Client: A phenylalanine sits in a loop of my target, beside a helical patch bearing arginines and a histidine. The target is a DUF4224 domain-containing protein from Rhodobacterales, and I have an 89-residue minibinder for that site.

Target sequence: MTTQAAEQRELLALIRSEREKSVSVREWKHRLVGYGYAVRNTDHGDVISRFGSQEELCGIPAELLH

Starting binder sequence: SEEEIKELIETIEDESEYWGEHLRNENPSNSPEIRRLVKEFLRELIELIARYRRALENGESSEKKIKKLMKEYRKIADRFRRRLARLRQ

A model of the two together, with the target as the first chain:
């Protein structure tokens, strides 16, 4: 339980850090490719998954999508 | 997994297609330096894609192979982004 929460928190920190480096959402998504993460659009919002998986690892804060 | 490496390759191909269209569809006033940089980037991506499609055809889809693809792509793309940013100032 605590290990899973720590992993999600680290993932969120990574995606925020990479977003700050990016000039656009498109660039951000491709930066995440290098870490093995895909942004997936779902009917309940955009989420982070691993490539090859539909498992939702975490939701994406809306401010990162603009 | 085989699905993971395949999806990564296809995502990298999307990046290649995007920048190829950017080069073809942009105003001719793009600087010669930017056009040269984009062509170099495309060559590097095409070469990377070809190597990993061959690896996939040979059944090579280990976690080590996938992490190597991710690392190689990240290095190529980060260098391209830094060089592009310098040219656009």
């Amino acid at each position: 339980m605590t290990t899973q929460a720590a992993e999600q928190r680290e993932l969120l920190a990574l995606i925020r850090s990479e977003r700050e480096k990016s000039v656009s959402v498109r660039e951000w998504k491709h930066r995440l490719v290098g870490y093995g993460y895909a942004v997936r659009n779902t009917d309940h919002g955009d989420v982070i998954s691993r490539f090859g998986s539909q498992e939702e690892l975490c939701g994406i804060p809306a401010e990162l999508l603009h | 997994s085989e699905e993971e490496i395949k999806e990564l390759i296809e995502t990298i191909e999307d990046e290649s297609e995007y920048w190829g269209e950017h080069l073809r569809n942009e105003n001719p006033s793009n600087s010669p330096e930017i056009r040269r940089l984009v062509k170099e980037f495309l060559r590097e991506l095409i070469e990377l894609i070809a190597r990993y499609r061959r690896a996939l055809e040979n059944g090579e889809s280990s976690e080590k192979k996938i992490k190597k693809l991710m690392k190689e792509y990240r290095k190529i793309a980060d260098r391209f982004r830094r060089r592009l940013a310098r040219l656009r100032q």

How do the two meet?

Consultant: Every effect I describe rests on how a structure prediction rates the interface, so structures and outcomes alike are computed, not measured. In the binder's first helix, Glu4, Glu7, Leu8 and Thr11 gather around that target phenylalanine, Phe51, while Asp14, Glu15 and Tyr18 meet the target's Arg26. From the binder's third helix, Met70, Tyr73, Arg74, Asp78 and Arg81 cover the target between Glu27 and Gly36.

Client: What does E15Q, in the binder's first helix, do?

Consultant: It is predicted to be severely damaging. The binder's Glu15 forms a salt bridge with the target's Arg26 and rests against its His30. With glutamine, the binder cannot be placed reliably. Glutamine has nearly the same shape but no charge, which suggests that the negative charge matters here.

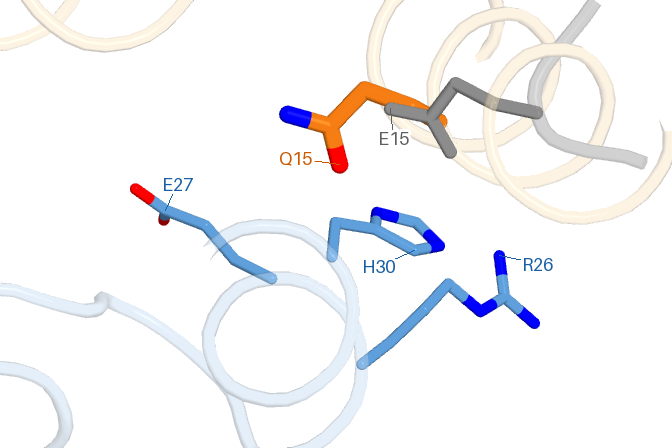
E15Q beside target Arg26, Glu27 and His30, with the old side chain gray, the new one orange and target residues blue. Dashes in these pictures mark polar contacts in a single prediction; some don't hold up in repeat predictions, and the text doesn't count them.

Client: And E7M, earlier in that helix?

Consultant: This variant is computed to be unfavorable. Methionine touches the target's Phe51 and Gly52, but gives up glutamate's salt bridge to target Arg40 and its hydrogen bond to the Gly52 backbone. Other contacts shift too: the target's His30 bonds to binder Asp14 in place of Tyr73, so the cost may lie beyond position 7.

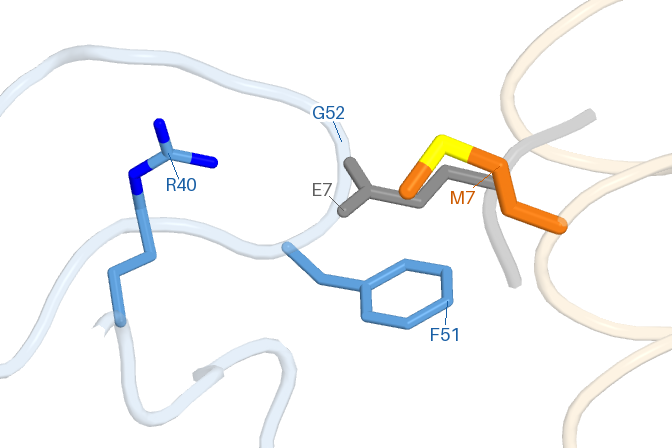
E7M with target Arg40, Phe51 and Gly52.

Client: What about M70H with R81Y, both in the third helix?

Consultant: The pair is predicted to be advantageous, and both mutations carry forward in the best design so far. Where Met70 lies against the target's Gly36, histidine also reaches target Phe51 and hydrogen bonds to the backbone of target Val33. Tyr81 keeps arginine's contact with the target's Glu27 while removing a positive charge from beside its Arg31. Either the added contacts or the relieved repulsion could explain the gain, and this variant cannot separate them.

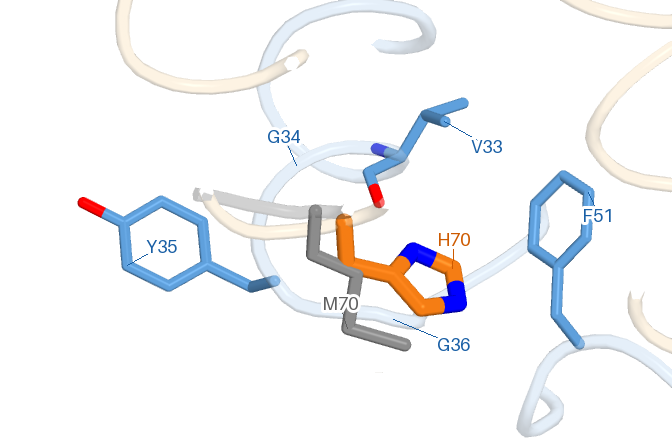
M70H with target Val33, Gly34, Tyr35, Gly36 and Phe51.

Client: On that background, how do Y18L in the first helix and A50R in the second fare?

Consultant: Together they are computed to be highly unfavorable. Beforehand, the binder's Tyr18 lies against the target's Arg26, while its Ala50 has no consistent contact with the target. Afterward there is no dependable arrangement of the complex. Location makes Tyr18 the likelier cause, though a double mutation cannot establish that.

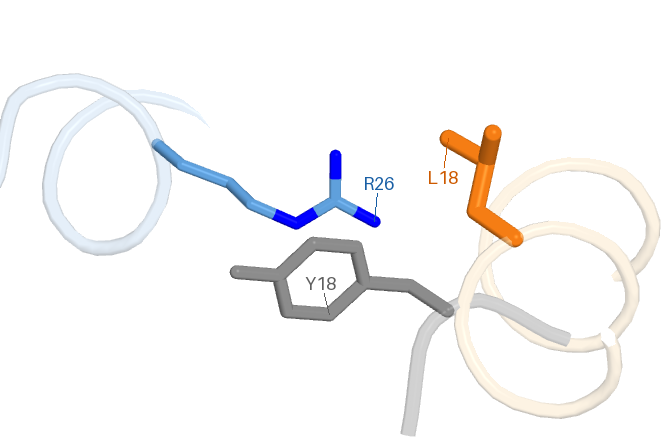
Y18L with target Arg26.

Client: Then what does Y18L do alone?

Consultant: It is predicted to be severely damaging as well, so A50R is not needed for the loss. Again the binder finds no trustworthy placement. A flat aromatic ring can lie against the charged end of an arginine such as the target's Arg26, and branched leucine is probably a poor substitute.

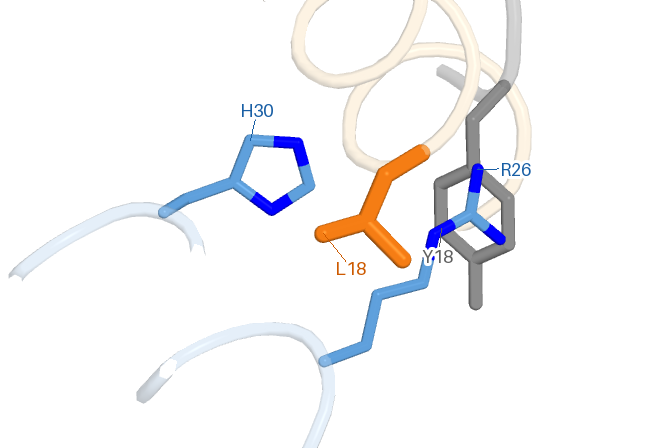
Y18L with target Arg26 and His30.

Client: What happens with Y73R and R74A in the third helix?

Consultant: That combination is computed to be strongly unfavorable. Arginine at 73 still touches the target's Val33 but lacks tyrosine's hydrogen bond to its His30. Alanine at 74 only grazes target Gly34, whereas arginine bonds to that backbone and covers target Tyr35 too. The binder's Glu15 also loses its salt bridge to target Arg26 and the hydrogen bond it makes to His30 in the best design so far. Neither mutation can be blamed alone.

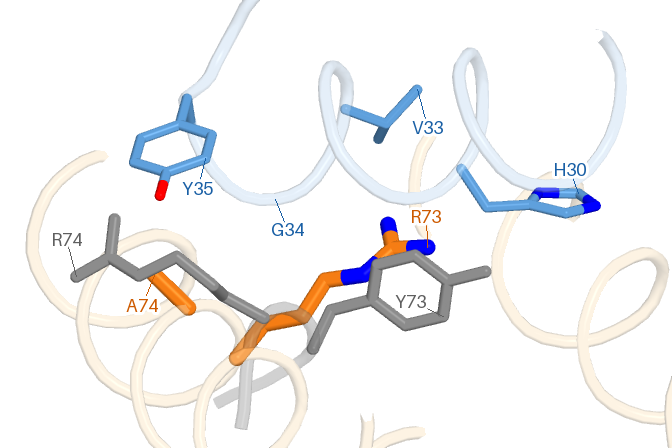
Y73R and R74A with target His30, Val33, Gly34 and Tyr35.

Client: How about Y81S, further along that helix?

Consultant: Serine is predicted to be very damaging. The binder's Tyr81 rests on the target's Glu27, and without the ring the complex has no reliable geometry. Serine also avoids a positive charge near target Arg31, so removing that charge seems insufficient. The position probably needs bulk as well.

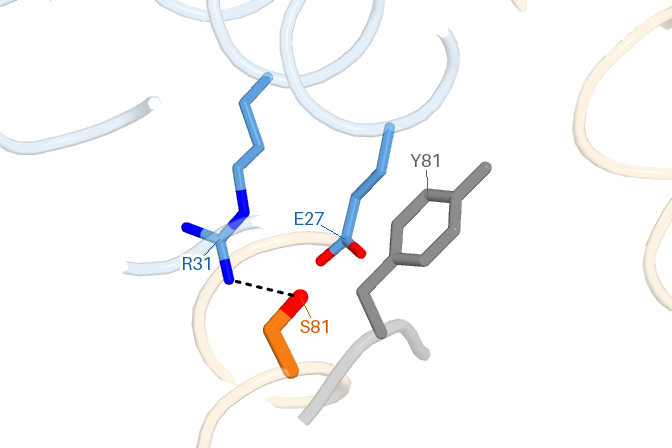
Y81S with target Glu27 and Arg31.

Client: Back in the first helix, what does Y18E give?

Consultant: It is computed to be highly unfavorable. Glutamate could in principle pair with the target's Arg26, which the tyrosine leans on, but no convincing placement emerges. Taken with leucine, this suggests that neither a greasy side chain nor an opposite charge replaces the ring.

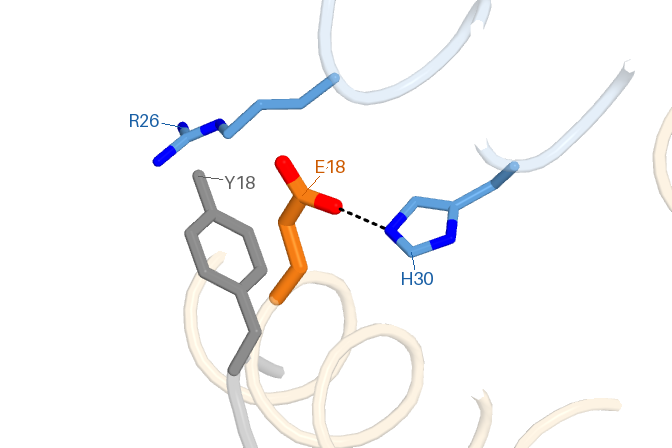
Y18E with target Arg26 and His30.

Client: And E15K?

Consultant: The charge reversal is predicted to be severely damaging. Binder Glu15 engages both Arg26 and His30 on the target, and with lysine the binder's position becomes uncertain. A plausible reason is that attraction to the arginine turns into repulsion.

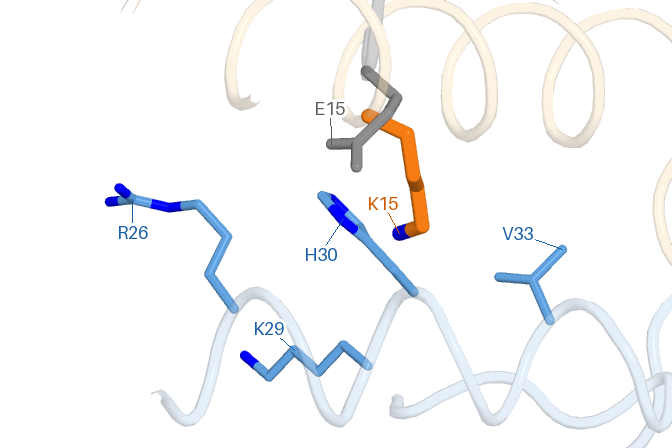
E15K with target Arg26, Lys29, His30 and Val33.

Client: What if E4V, near the start of the first helix, comes with E15A?

Consultant: This variant is computed to be strongly unfavorable. Binder Val4 only brushes the target's Phe51 and Gly52, where glutamate sits against Phe51. Ala15 still touches target His30 but makes neither of glutamate's polar links. The binder's Glu17 takes up a salt bridge with target Arg26, apparently without compensating, and its Tyr73 and Asp78 lose their bonds to target His30 and Arg31. The earlier results at position 15 point toward E15A as the cause.

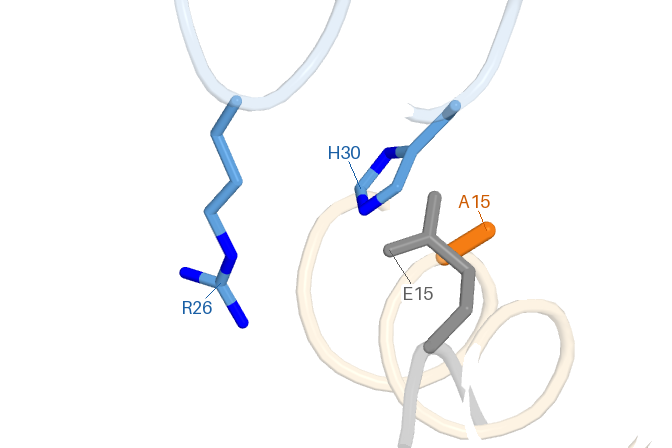
E15A with target Arg26 and His30.

Client: How does the first helix take E4Q with E7N?

Consultant: They are predicted to be tolerated, with essentially no change, and are not kept. Gln4 has only a glancing contact with the target's Phe51. Asn7 stays against that ring but drops the links to target Arg40 and Gly52. Those links therefore look dispensable, and their loss alone probably does not explain E7M.

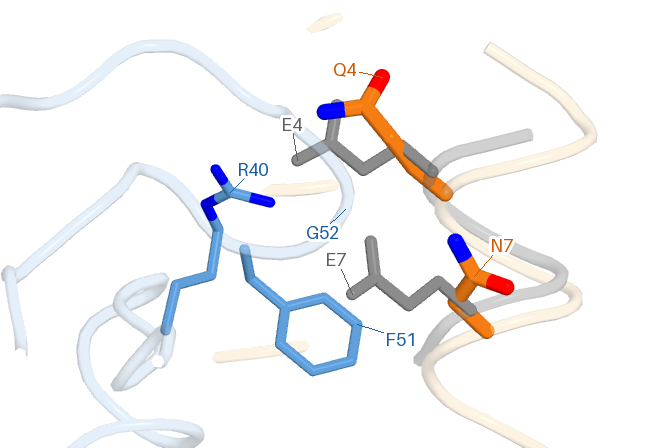
E7N and E4Q with target Arg40, Phe51 and Gly52.

Client: And E4Q with R82K, in the third helix?

Consultant: This pair is computed to be neutral, so the best design so far stands. Here Gln4 lies against the target's Phe51 as glutamate does, and binder residue 82 just skims target Arg31 as either arginine or lysine. The binder's Asp78 comes near the like-charged target Glu18 at no evident net cost.

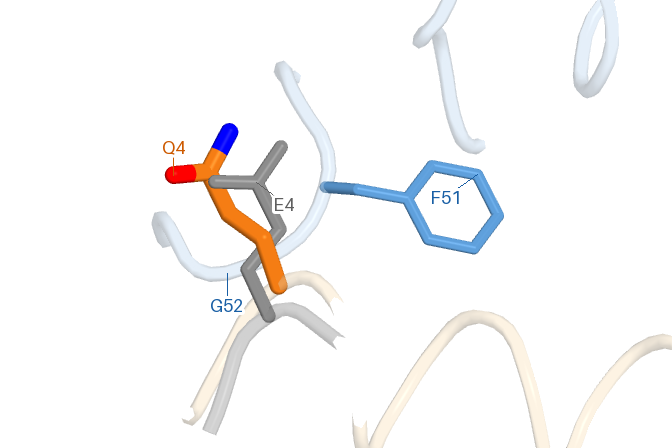
E4Q with target Phe51 and Gly52.

Client: What comes of E15A with Y73F?

Consultant: These are predicted to be very damaging. Ala15 and Phe73 remain against the target's His30 and Val33, respectively, but the salt bridge to target Arg26 and both hydrogen bonds to His30 disappear. The binder's Asp14 also loses a backbone hydrogen bond with Arg26. Simply touching this patch appears to be inadequate without polar partners.

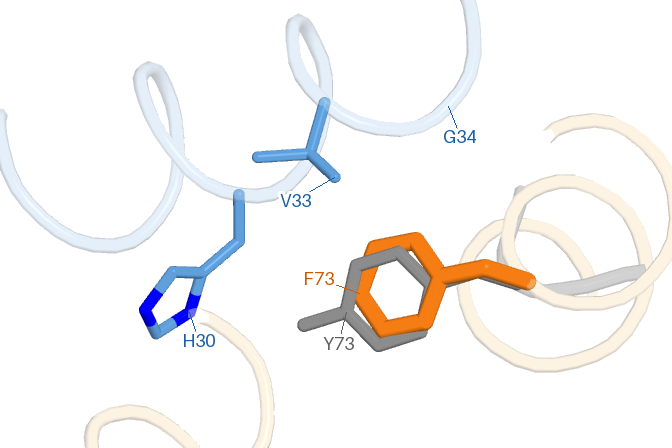
Y73F with target His30, Val33 and Gly34.

Client: How about E15S with Y18L?

Consultant: The result is computed to be highly unfavorable. Serine touches the target's His30 without glutamate's salt bridge or hydrogen bond, while leucine lies against target Arg26 and His30. The binder's Glu21 now pairs with Arg26, and its Asp14 replaces Tyr73 in bonding to His30. Substitute contacts from neighbors again seem unable to match the original set.

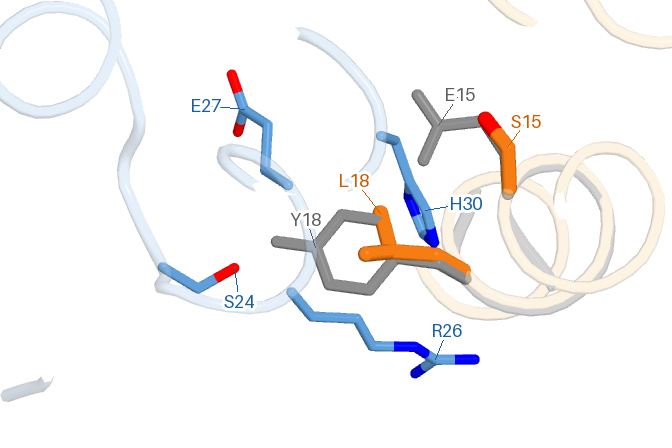
Y18L and E15S with target Ser24, Arg26, Glu27 and His30, the old binder overlaid on the new pose.

Client: What do L8V and Y18Q do in the first helix?

Consultant: They are predicted to be severely damaging. Valine keeps leucine's contact with the target's Phe51, and glutamine both touches and hydrogen bonds to its Arg26. Yet the binder's Glu15 loses its salt bridge to that arginine, and binder Tyr73 moves its hydrogen bond to the backbone of target His30. Tyr18 may help hold the arginine where Glu15 can reach it, though L8V could also contribute.

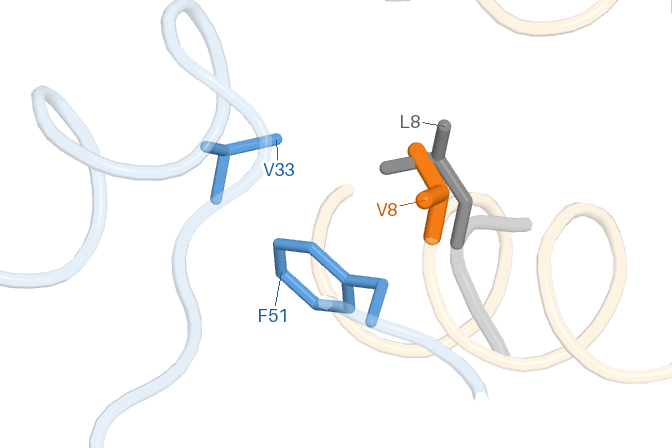
L8V with target Val33 and Phe51.

Client: And R74K by itself, in the third helix?

Consultant: Lysine is predicted to be tolerated, making no real difference, and is not carried forward. It covers the target's Gly34 and Tyr35 as arginine does, although it loses the hydrogen bond to the Gly34 backbone and approaches the positive target Arg31. The long, flexible side chain may matter more than that bond.

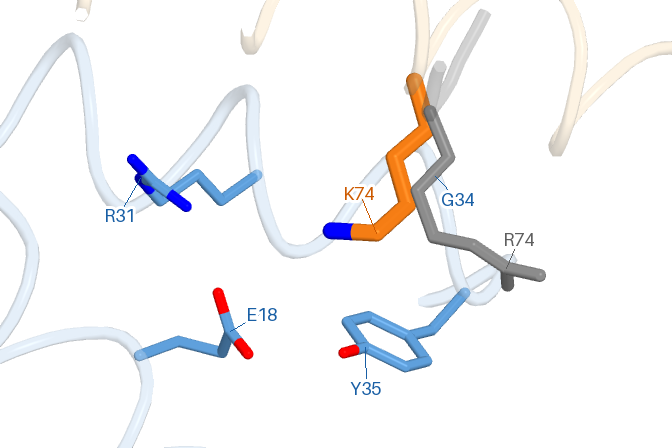
R74K with target Glu18, Arg31, Gly34 and Tyr35.

Client: What about E15D with Y73F?

Consultant: This variant is computed to be strongly unfavorable. Aspartate retains the charge and the hydrogen bond to the target's His30, but it is one carbon shorter and makes no salt bridge to target Arg26. Phe73 stays on target Val33, lacking the hydroxyl that bonds to His30. Reach at position 15 probably matters, but the missing hydroxyl could share the blame.

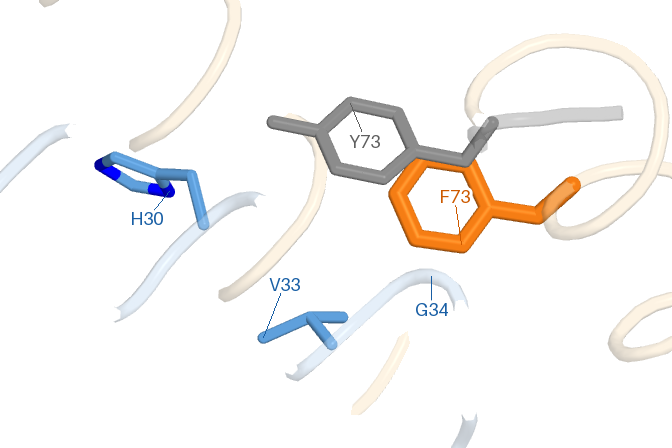
Y73F with target His30, Val33 and Gly34.

Client: How does E4V fare alone?

Consultant: It is predicted to be advantageous, and it joins M70H and R81Y in the best design so far. Glutamate rests against the target's Phe51, whereas valine only grazes Phe51 and Gly52, so the contacts do not explain the gain. The result does support E15A as the source of the harm when the two come together.

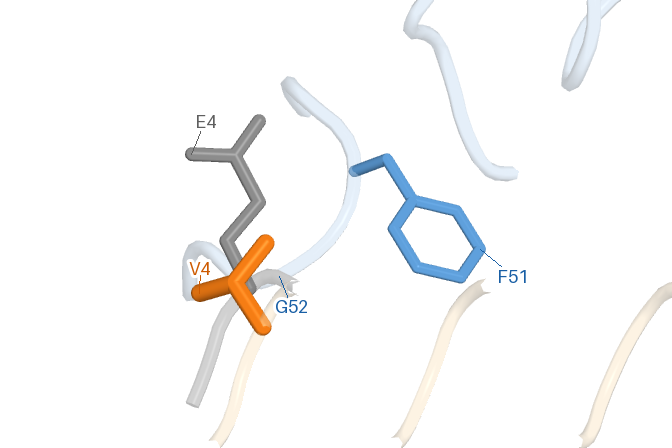
E4V with target Phe51 and Gly52.

Client: From there, what do L8N and R74Y do?

Consultant: They are computed to be highly unfavorable and are not kept. Both positions retain their target neighbors, Phe51 for residue 8 and Gly34 and Tyr35 for residue 74. Elsewhere, the binder's Glu15 cedes its polar links with target Arg26 and His30 to binder Asp14, and its His70 leaves target Gly36. A polar residue against phenylalanine or a rigid ring at 74 might shift the binder, but their effects cannot be separated.

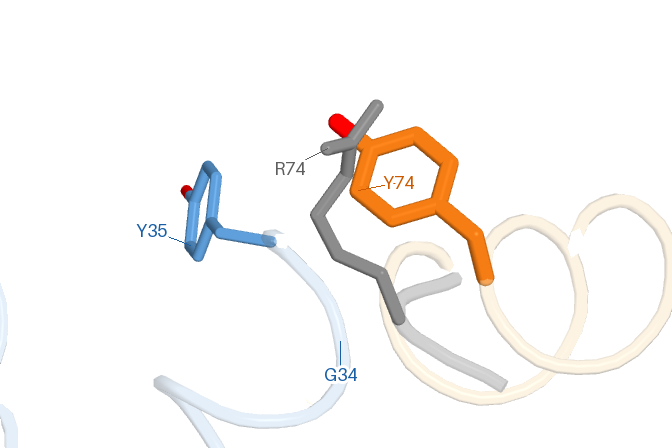
R74Y with target Gly34 and Tyr35.

Client: Which design comes out best overall?

Consultant: The one carrying E4V, M70H and R81Y. It is computed to be far more favorable than the start, and its interface is predicted with confidence.

Final binder sequence: SEEVIKELIETIEDESEYWGEHLRNENPSNSPEIRRLVKEFLRELIELIARYRRALENGESSEKKIKKLHKEYRKIADRFYRRLARLRQ

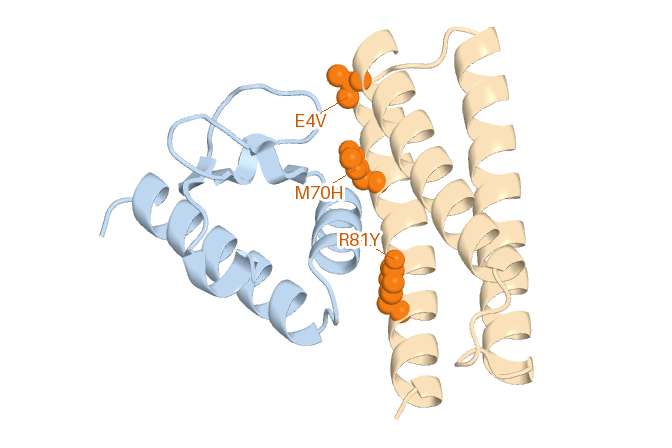
The whole final complex, with the target pale blue, the binder pale orange and the side chains that differ from the start as orange spheres.

Client: So what does this target want from a binder?

Consultant: The predictions favor glutamate at binder position 15, with the charge and reach to engage the target's Arg26 and His30, and tyrosine at 18 lying against that arginine. In the third helix they favor His70 against target Val33, Gly36 and Phe51, together with a bulky, uncharged Tyr81 on target Glu27. The binder's Tyr73 bonds to target His30 and its Asp78 pairs with target Arg31, though no variant isolates either. Position 74 suits a long arginine or lysine over target Gly34 and Tyr35.

Around the target's Phe51, the favored design keeps Leu8 and Thr11, while the edge is more forgiving: valine is preferred at 4, and position 7 accepts asparagine alongside E4Q but fares worse with methionine. The predictions argue against neutralizing, reversing or shortening binder Glu15, removing the ring at 18, shrinking residue 81, or making changes elsewhere that draw Glu15 away from the target's Arg26.